Client: The target is a MarR family transcriptional regulator from Hirschia.

Target sequence: MDAKFDQNVLPWIGRIERQFSILMKEALAPLDLTYPEFRLVGVLWGEEEGHPQKYLAARLGLDASAVSVTLKSLEKNKIVERVRDQNDARIVRVKCAPKAYEMTQVLSAHSEQEMSATSGFSDTEKQQLLQLLTRVSQNLSQKTGLL

Starting binder: SNEKKVKYLRELSKEVKDAMEIVNERVGSISDEKKKKIKKLMRIIADKIEKFDGDEEKVKEIRKDIKELIDLAN

The two are predicted to dock like this:
Amino acid sequence: MDAKFDQNVLPWIGRIERQFSILMKEALAPLDLTYPEFRLVGVLWGEEEGHPQKYLAARLGLDASAVSVTLKSLEKNKIVERVRDQNDARIVRVKCAPKAYEMTQVLSAHSEQEMSATSGFSDTEKQQLLQLLTRVSQNLSQKTGLL
Amino acid sequence: SNEKKVKYLRELSKEVKDAMEIVNERVGSISDEKKKKIKKLMRIIADKIEKFDGDEEKVKEIRKDIKELIDLAN
């Protein structure tokens, strides 16, 4: 990599996210699944009780409208379902529907990309990168109010 | 039954996700040779889950593969 390439952090993050979405496009196409849908399903994966929509928004760093649009699409395609909490019927939870569990190849593809992207990293380097990216995200969350 | 199949699919999918998180936590400690084996094994596991029809012997087979995945990360 050219060490004199762009000195700004945020353009690098945008480039990396685009590169990841391109790599995932091939794995997602046979499932007719968008990248945002993939991210949301990943949070719900294997969670028998599911999660409230507000939790999903917080976990993904997305605003409520973006999560709502994505959930509507997933529900229409029967990949997720809404259920009432067994202990408090006022709470609506989102969980994976049975169709979602046929999509395990997406998890395999994700793992392959993660290992490839961090190839040659020490454990220390990986932890340092994660810590710095977390701090960047936290600084931006203060400005957006998405905490 | 179909309920039993779905129950196993949910369990196995969670187990795969948990195993992948372990692999990702240790990526710097895993040799390039083992990373190649992990990638191949992940594709094998994914294929078996996609074709899973509820056969309990296949559950054992998939769980053995998941255990091997974790072992390669150690």

Consultant: All structures and binding outcomes here are predicted by a model, not measured in an assay.

Client: The first variant changes binder arginine 10 to alanine, glycine 28 to aspartate and arginine 43 to alanine. On the target, Arg10 rests against Glu48 and Tyr101, Gly28's backbone hydrogen-bonds to Asp123, and Arg43 grazes Ser108 and Glu112. Is it worth keeping?

Consultant: Not especially; predicted binding barely changes. The binder shifts, with Ala10 meeting target Gly46, Asp28 losing the hydrogen bond and Ala43 losing contact. New contacts elsewhere may compensate. The starting binder remains the working design.

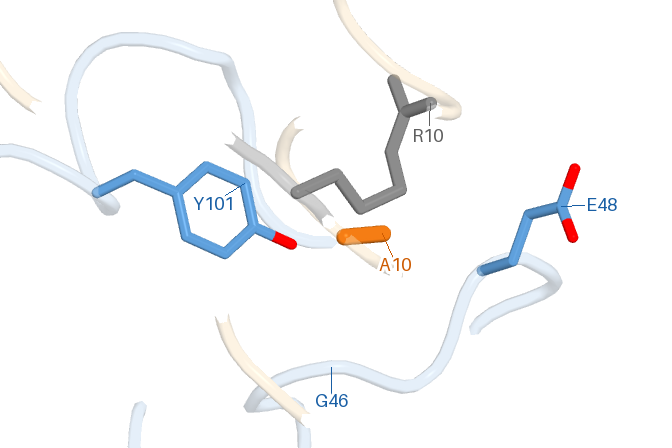
Arginine 10 to alanine near target Gly46, Glu48 and Tyr101, with old side chains gray, new ones orange and target residues blue. In every panel, a dashed line is a polar contact in that particular model; the description keeps to bonds found in a majority of the models.

Client: Take serine 13 to alanine, glutamate 25 to leucine and valine 27 to glutamine. Ser13 lies against target Trp45 and Tyr101, Glu25 skims Asp123 and Lys126, and loop residue Val27 contacts Met115 and Lys126. Does binding rise, fall or hold?

Consultant: It is predicted to rise, and all three carry forward. Ala13 keeps the aromatic contacts and Leu25 stays peripheral. Gln27 hydrogen-bonds to the target's Met115 backbone, Thr118 and Lys126, which valine's side chain cannot do. That plausibly helps, though no replacement is isolated.

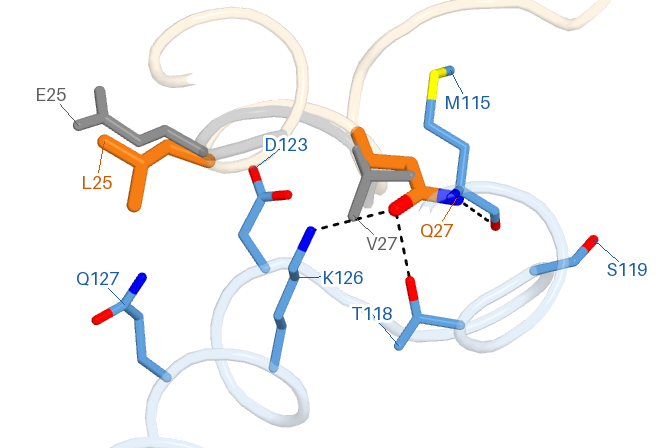
Valine 27 to glutamine and glutamate 25 to leucine, near target Met115, Thr118, Asp123 and Lys126.

Client: Lysine 17 to phenylalanine and arginine 43 to threonine? Lys17 hydrogen-bonds to the target's Gly42 backbone, and Arg43 now forms a salt bridge with Glu112. Which design binds more strongly?

Consultant: The working design, by prediction. Phe17 leans on target Trp45 but cannot donate a hydrogen bond, and Thr43 loses the bridge. Either loss could matter.

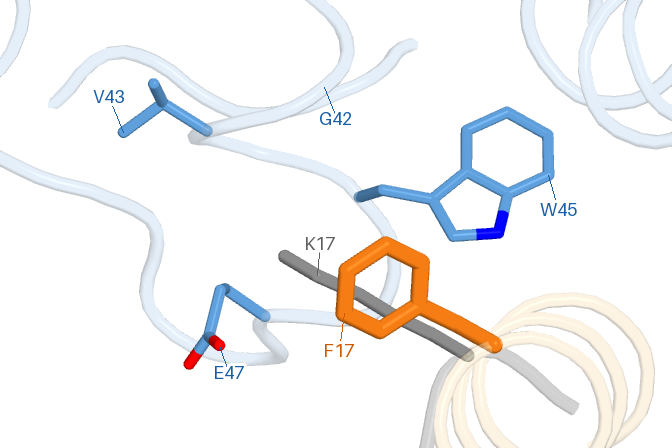
Lysine 17 to phenylalanine, near target Gly42 and Trp45.

Client: Should I prioritize lysine 17 to isoleucine with alanine 46 to valine? Lys17 bonds to target Gly42, while Ala46, in the binder's second helix, sits against target Thr104 and Gln105.

Consultant: No; predicted binding falls sharply, and no reliable pose emerges. Isoleucine cannot make lysine's bond, and branched valine may crowd the target helix.

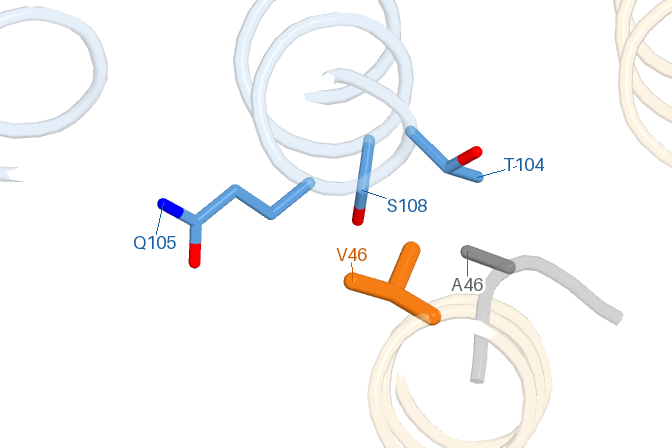
Alanine 46 to valine, near target Thr104, Gln105 and Ser108.

Client: Do lysine 17 to arginine and arginine 26 to isoleucine tighten or loosen the complex? Lys17 has its bond to target Gly42; Arg26 only brushes Asp123.

Consultant: They loosen the modelled complex. Ile26 stays marginal. Arg17 bonds to the target's Gly42 and Trp45 backbones but approaches its positive Arg59, and binder Lys14 loses a salt bridge to target Glu47. Charge alone may not substitute for lysine's fit.

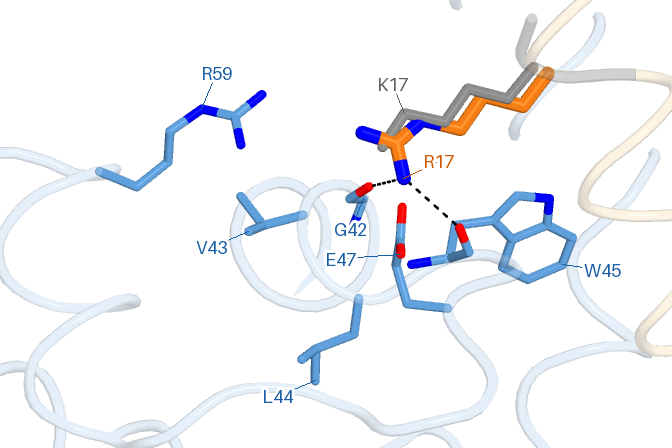
Lysine 17 to arginine, near target Gly42, Trp45 and Arg59.

Client: Is tyrosine 8 to aspartate worth adopting? Tyr8, in the first helix, has no lasting target contact.

Consultant: Yes, predicted binding improves, so it joins the working design. Asp8 also stays off the target. Binder Arg43 gains a backbone hydrogen bond with target Gln105, but the contacts offer no direct explanation.

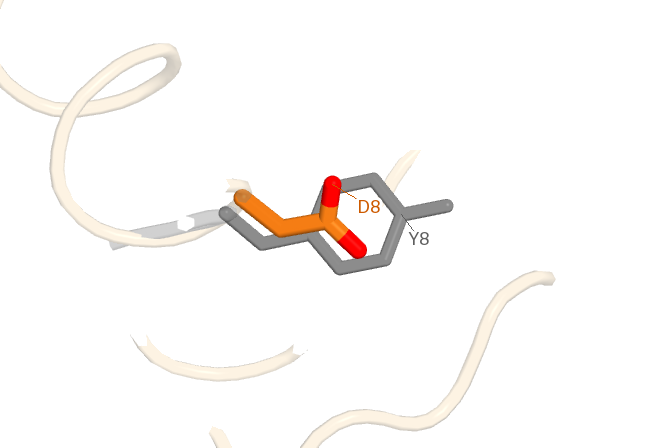
Tyrosine 8 to aspartate, with no target residue close enough to draw.

Client: What happens with arginine 10 to lysine, lysine 17 to valine and arginine 43 to asparagine? Arg10 now bridges to target Glu81 and bonds to the Cys96 backbone, Lys17 bonds to Gly42, and Arg43 to Gln105.

Consultant: Predicted binding drops steeply, leaving no dependable pose. Valine cannot supply the bond to target Gly42, a possible cause, but the other replacements may contribute.

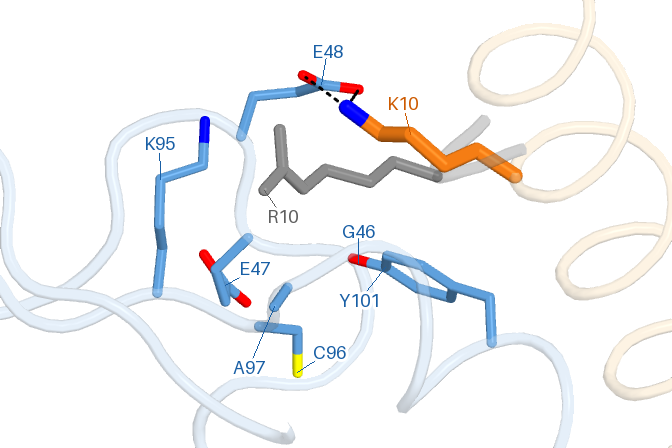
Arginine 10 to lysine, near target Glu48, Lys95, Cys96 and Tyr101.

Client: Rank lysine 14 to proline, lysine 17 to isoleucine and lysine 39 to arginine against the working design. Lys14 touches target Gly46 and pairs with Glu47, Lys17 bonds to Gly42, and Lys39 lies against Glu112.

Consultant: The working design is predicted to be far stronger; the variant has no trustworthy placement. Proline may distort the first helix, and both it and isoleucine remove polar links.

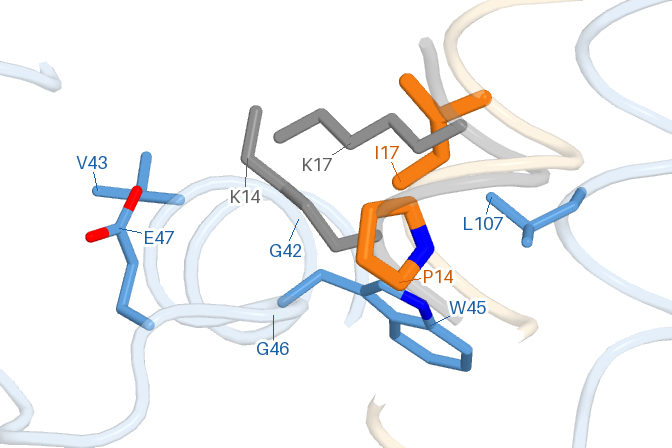
Lysine 17 to isoleucine and lysine 14 to proline, near target Gly42, Trp45, Gly46 and Glu47.

Client: Does lysine 14 to phenylalanine alone deserve priority? Again, Lys14 contacts target Gly46 and forms the Glu47 salt bridge.

Consultant: No; predicted binding falls heavily. Phe14 still touches target Gly46, but the bridge disappears, as do binder Arg10's links to target Glu81 and Cys96. This acidic target loop seems to prefer a positive side chain to an aromatic ring.

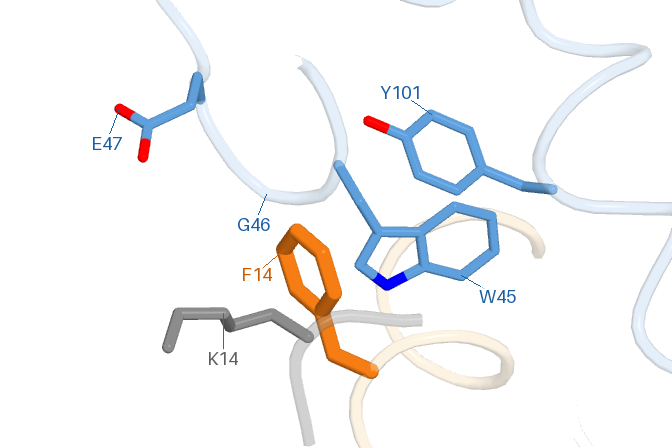
Lysine 14 to phenylalanine, near target Trp45, Gly46 and Glu47.

Client: How does the complex respond to glutamine 27 to valine and glycine 28 to serine? Gln27 bonds to target Met115 and Thr118, and Gly28 to Asp123.

Consultant: It loosens in the model. Ser28 keeps a bond to target Asp123 and touches Ser122, but Val27 loses steady contact. Glutamine's missing reach and amide are the likelier cause.

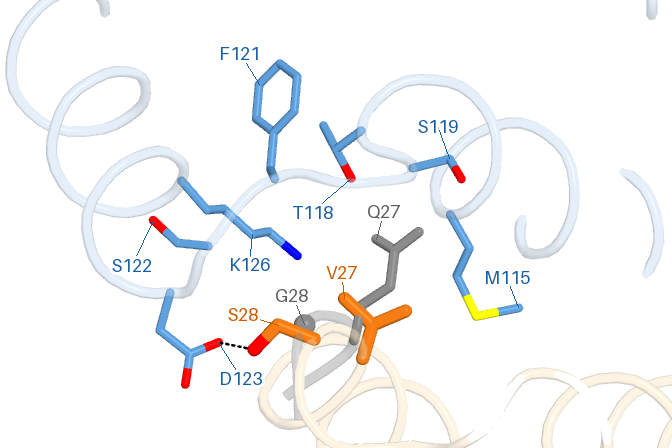
Glutamine 27 to valine and glycine 28 to serine, near target Met115, Thr118, Ser122 and Asp123.

Client: Would you keep methionine 20 to leucine with lysine 64 to alanine? Met20 grazes target Ser111; Lys64, in the third helix, makes no steady contact.

Consultant: Yes; predicted binding improves, and both enter the working design. Leu20 settles against target Leu107 and Ser111, while Ala64 stays clear. Better hydrophobic packing is plausible, though the pair's effects are not separated.

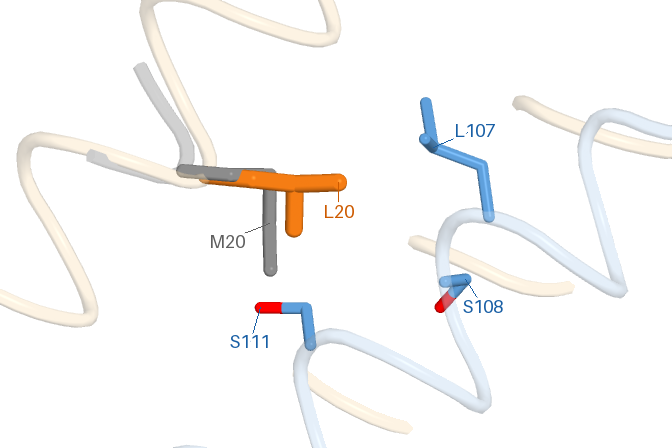
Methionine 20 to leucine, near target Leu107, Ser108 and Ser111.

Client: Do leucine 9 to arginine, alanine 13 to isoleucine and glycine 28 to alanine raise, lower or preserve binding? Leu9 contacts target Pro98 and Tyr101, Ala13 nestles against Trp45 and Tyr101, and Gly28 bonds to Asp123.

Consultant: They lower predicted binding greatly, with no credible pose. Arginine puts charge on a hydrophobic patch, and isoleucine may be too bulky beside the target's rings.

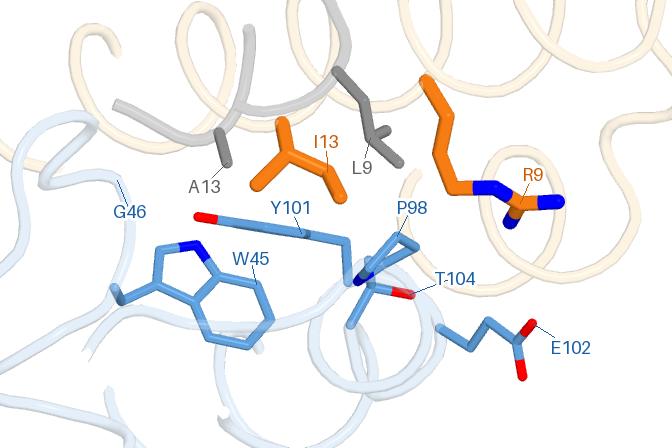
Alanine 13 to isoleucine and leucine 9 to arginine, near target Trp45, Pro98 and Tyr101.

Client: How do alanine 13 to methionine, lysine 14 to arginine and alanine 46 to arginine compare? Ala13 meets target Trp45 and Tyr101, Lys14 touches Gly46, and Ala46 faces Thr104 and Gln105.

Consultant: The working design is predicted to bind much more strongly. Met13 extends to target Thr104 and Leu107, and both arginines retain the old contacts, but binder Leu9 and Arg10 lose some of theirs. Enlarging the alanines may unseat the helices.

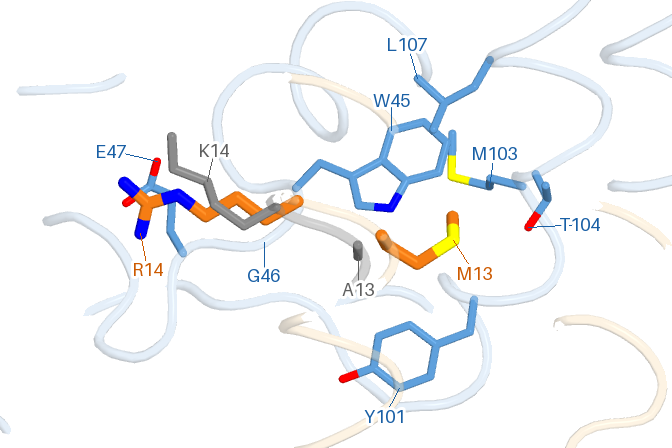
Alanine 13 to methionine and lysine 14 to arginine, near target Trp45, Gly46, Tyr101 and Leu107.

Client: Should I favor leucine 25 to glutamate with alanine 46 to isoleucine? Leu25 skims target Asp123, Lys126 and Gln127; Ala46 contacts Thr104 and Gln105.

Consultant: No; predicted binding drops a long way. Glu25 remains peripheral and Ile46 keeps the same partners, yet binder Arg10 loses target Glu47 and Cys96. Every variant enlarging Ala46 fares badly, suggesting limited room, though each carries other replacements.

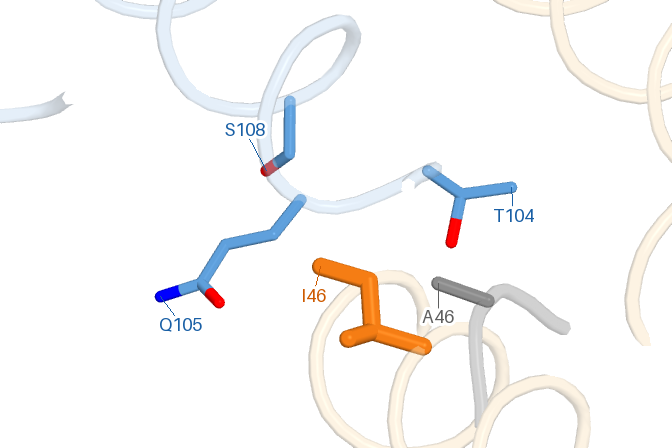
Alanine 46 to isoleucine, near target Thr104, Gln105 and Ser108.

Client: Is the complex tighter or looser with alanine 13 to tryptophan, glutamine 27 to asparagine and glutamate 50 to threonine? Ala13 contacts target Trp45 and Tyr101, Gln27 bonds to Met115, Thr118 and Lys126, and Glu50 to the Thr104 and Gln105 backbone.

Consultant: Much looser, in the model. Trp13 reaches target Leu107, but shorter Asn27 keeps only Met115, and Thr50 loses its hydrogen bonds. Crowding and lost reach could both contribute.

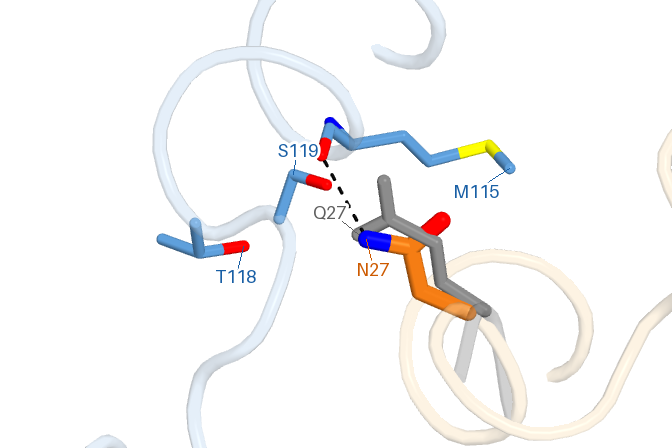
Glutamine 27 to asparagine, with the old binder overlaid on the new pose, near target Met115, Thr118 and Ser119.

Client: Are arginine 10 to asparagine, lysine 14 to arginine and methionine 42 to phenylalanine worth keeping? Arg10 now pairs with target Glu48 and bonds to Cys96, Lys14 touches Gly46, and Met42 rests on Ser108.

Consultant: Not especially; predicted binding is about level, so the working design stands. Asn10 hydrogen-bonds to target Tyr101, Arg14 bridges to Glu47, and Phe42 only grazes Ser108. The new bonds may offset those lost.

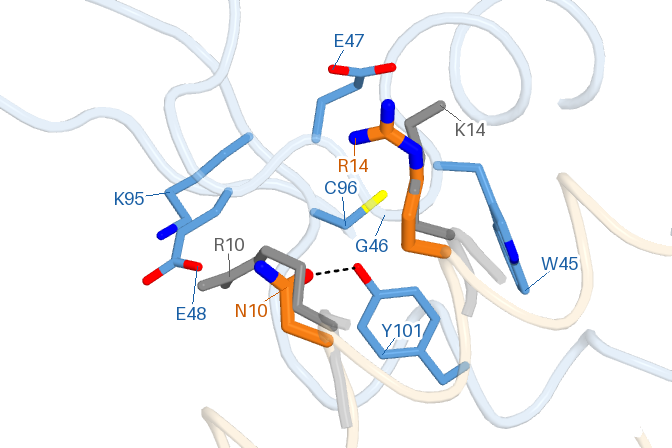
Arginine 10 to asparagine and lysine 14 to arginine, near target Glu47, Glu48, Cys96 and Tyr101.

Client: What does alanine 13 to serine do by itself? Ala13 sits against target Trp45 and Tyr101, with a backbone bond to Trp45.

Consultant: It lowers predicted binding. Ser13 touches both rings but bonds to the target's Tyr101 backbone instead. Burying a hydroxyl may cost more than that bond repays. This also suggests alanine contributed to the earlier gain.

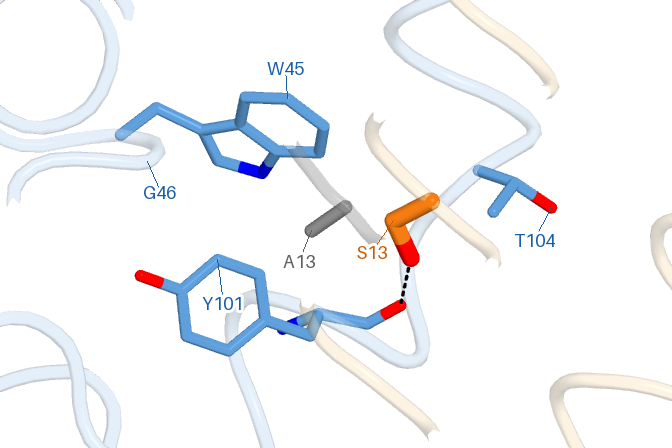
Alanine 13 to serine, near target Trp45 and Tyr101.

Client: Where do valine 6 to glutamate and valine 16 to histidine rank? Val6 touches target Pro98; Val16 has no stable contact.

Consultant: The variant is predicted to be stronger and becomes the working design. Glu6 still touches target Pro98, and His16 brushes Thr104 and Ser108. Binder Arg43 regains its bridge to target Glu112, which may help, but the direct contacts explain little.

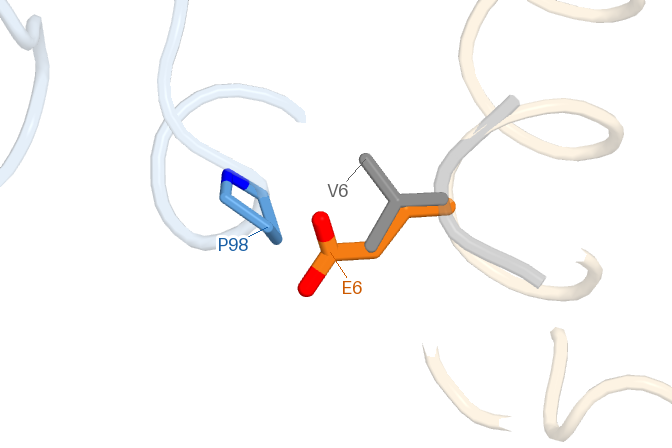
Valine 6 to glutamate, beside target Pro98.

Client: Should I prioritize aspartate 47 to glycine? Asp47 only just reaches target Gln105.

Consultant: No particular reason; predicted binding is essentially unchanged, and the working design stays. Gly47 is equally marginal, although binder Glu50 gains a hydrogen bond to target Gln105. The acidic side chain seems to add little.

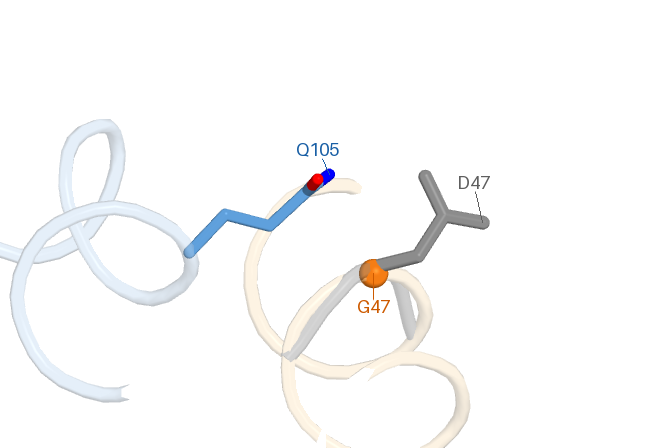
Aspartate 47 to glycine, beside target Gln105.

Client: Which design is best overall, and what does this target want?

Consultant: The best carries Glu6, Asp8, Ala13, His16, Leu20, Leu25, Gln27 and Ala64. It is predicted to bind far better than the start, with a confidently modelled interface.

Final binder: SNEKKEKDLRELAKEHKDALEIVNLRQGSISDEKKKKIKKLMRIIADKIEKFDGDEEKVKEIRADIKELIDLAN

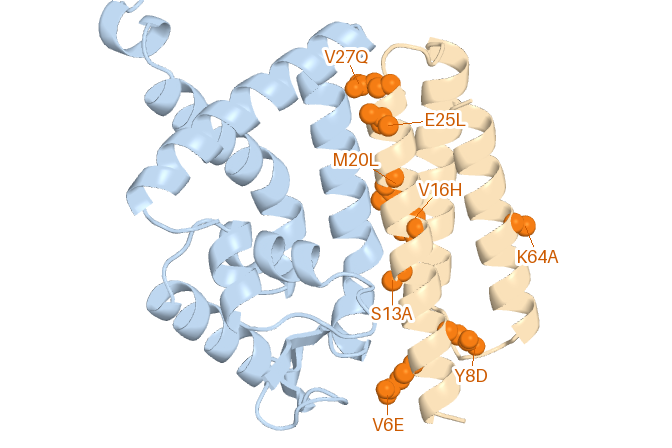
The whole final complex, target pale blue and binder pale orange, with side chains that differ from the start as orange spheres.

Consultant: Along the binder's first helix, the predictions favor alanine at 13 against target Trp45 and Tyr101, a positive residue at 14 for Glu47, lysine at 17 for the Gly42 backbone, and leucine at 20 near Ser111. Binder Arg10 makes extensive contacts but appears replaceable.

In the binder's loop, they favor glutamine at 27, long enough to hydrogen-bond with target Met115 and Thr118. In the second helix, they favor little bulk at 46 against target Thr104 and Gln105, with Glu50 bonding to that stretch of backbone.

They disfavor serine at binder position 13 and phenylalanine at 14, each shown in isolation. On evidence from combined replacements, they also argue against enlarging Ala13 or Ala46, replacing Lys17 or shortening Gln27.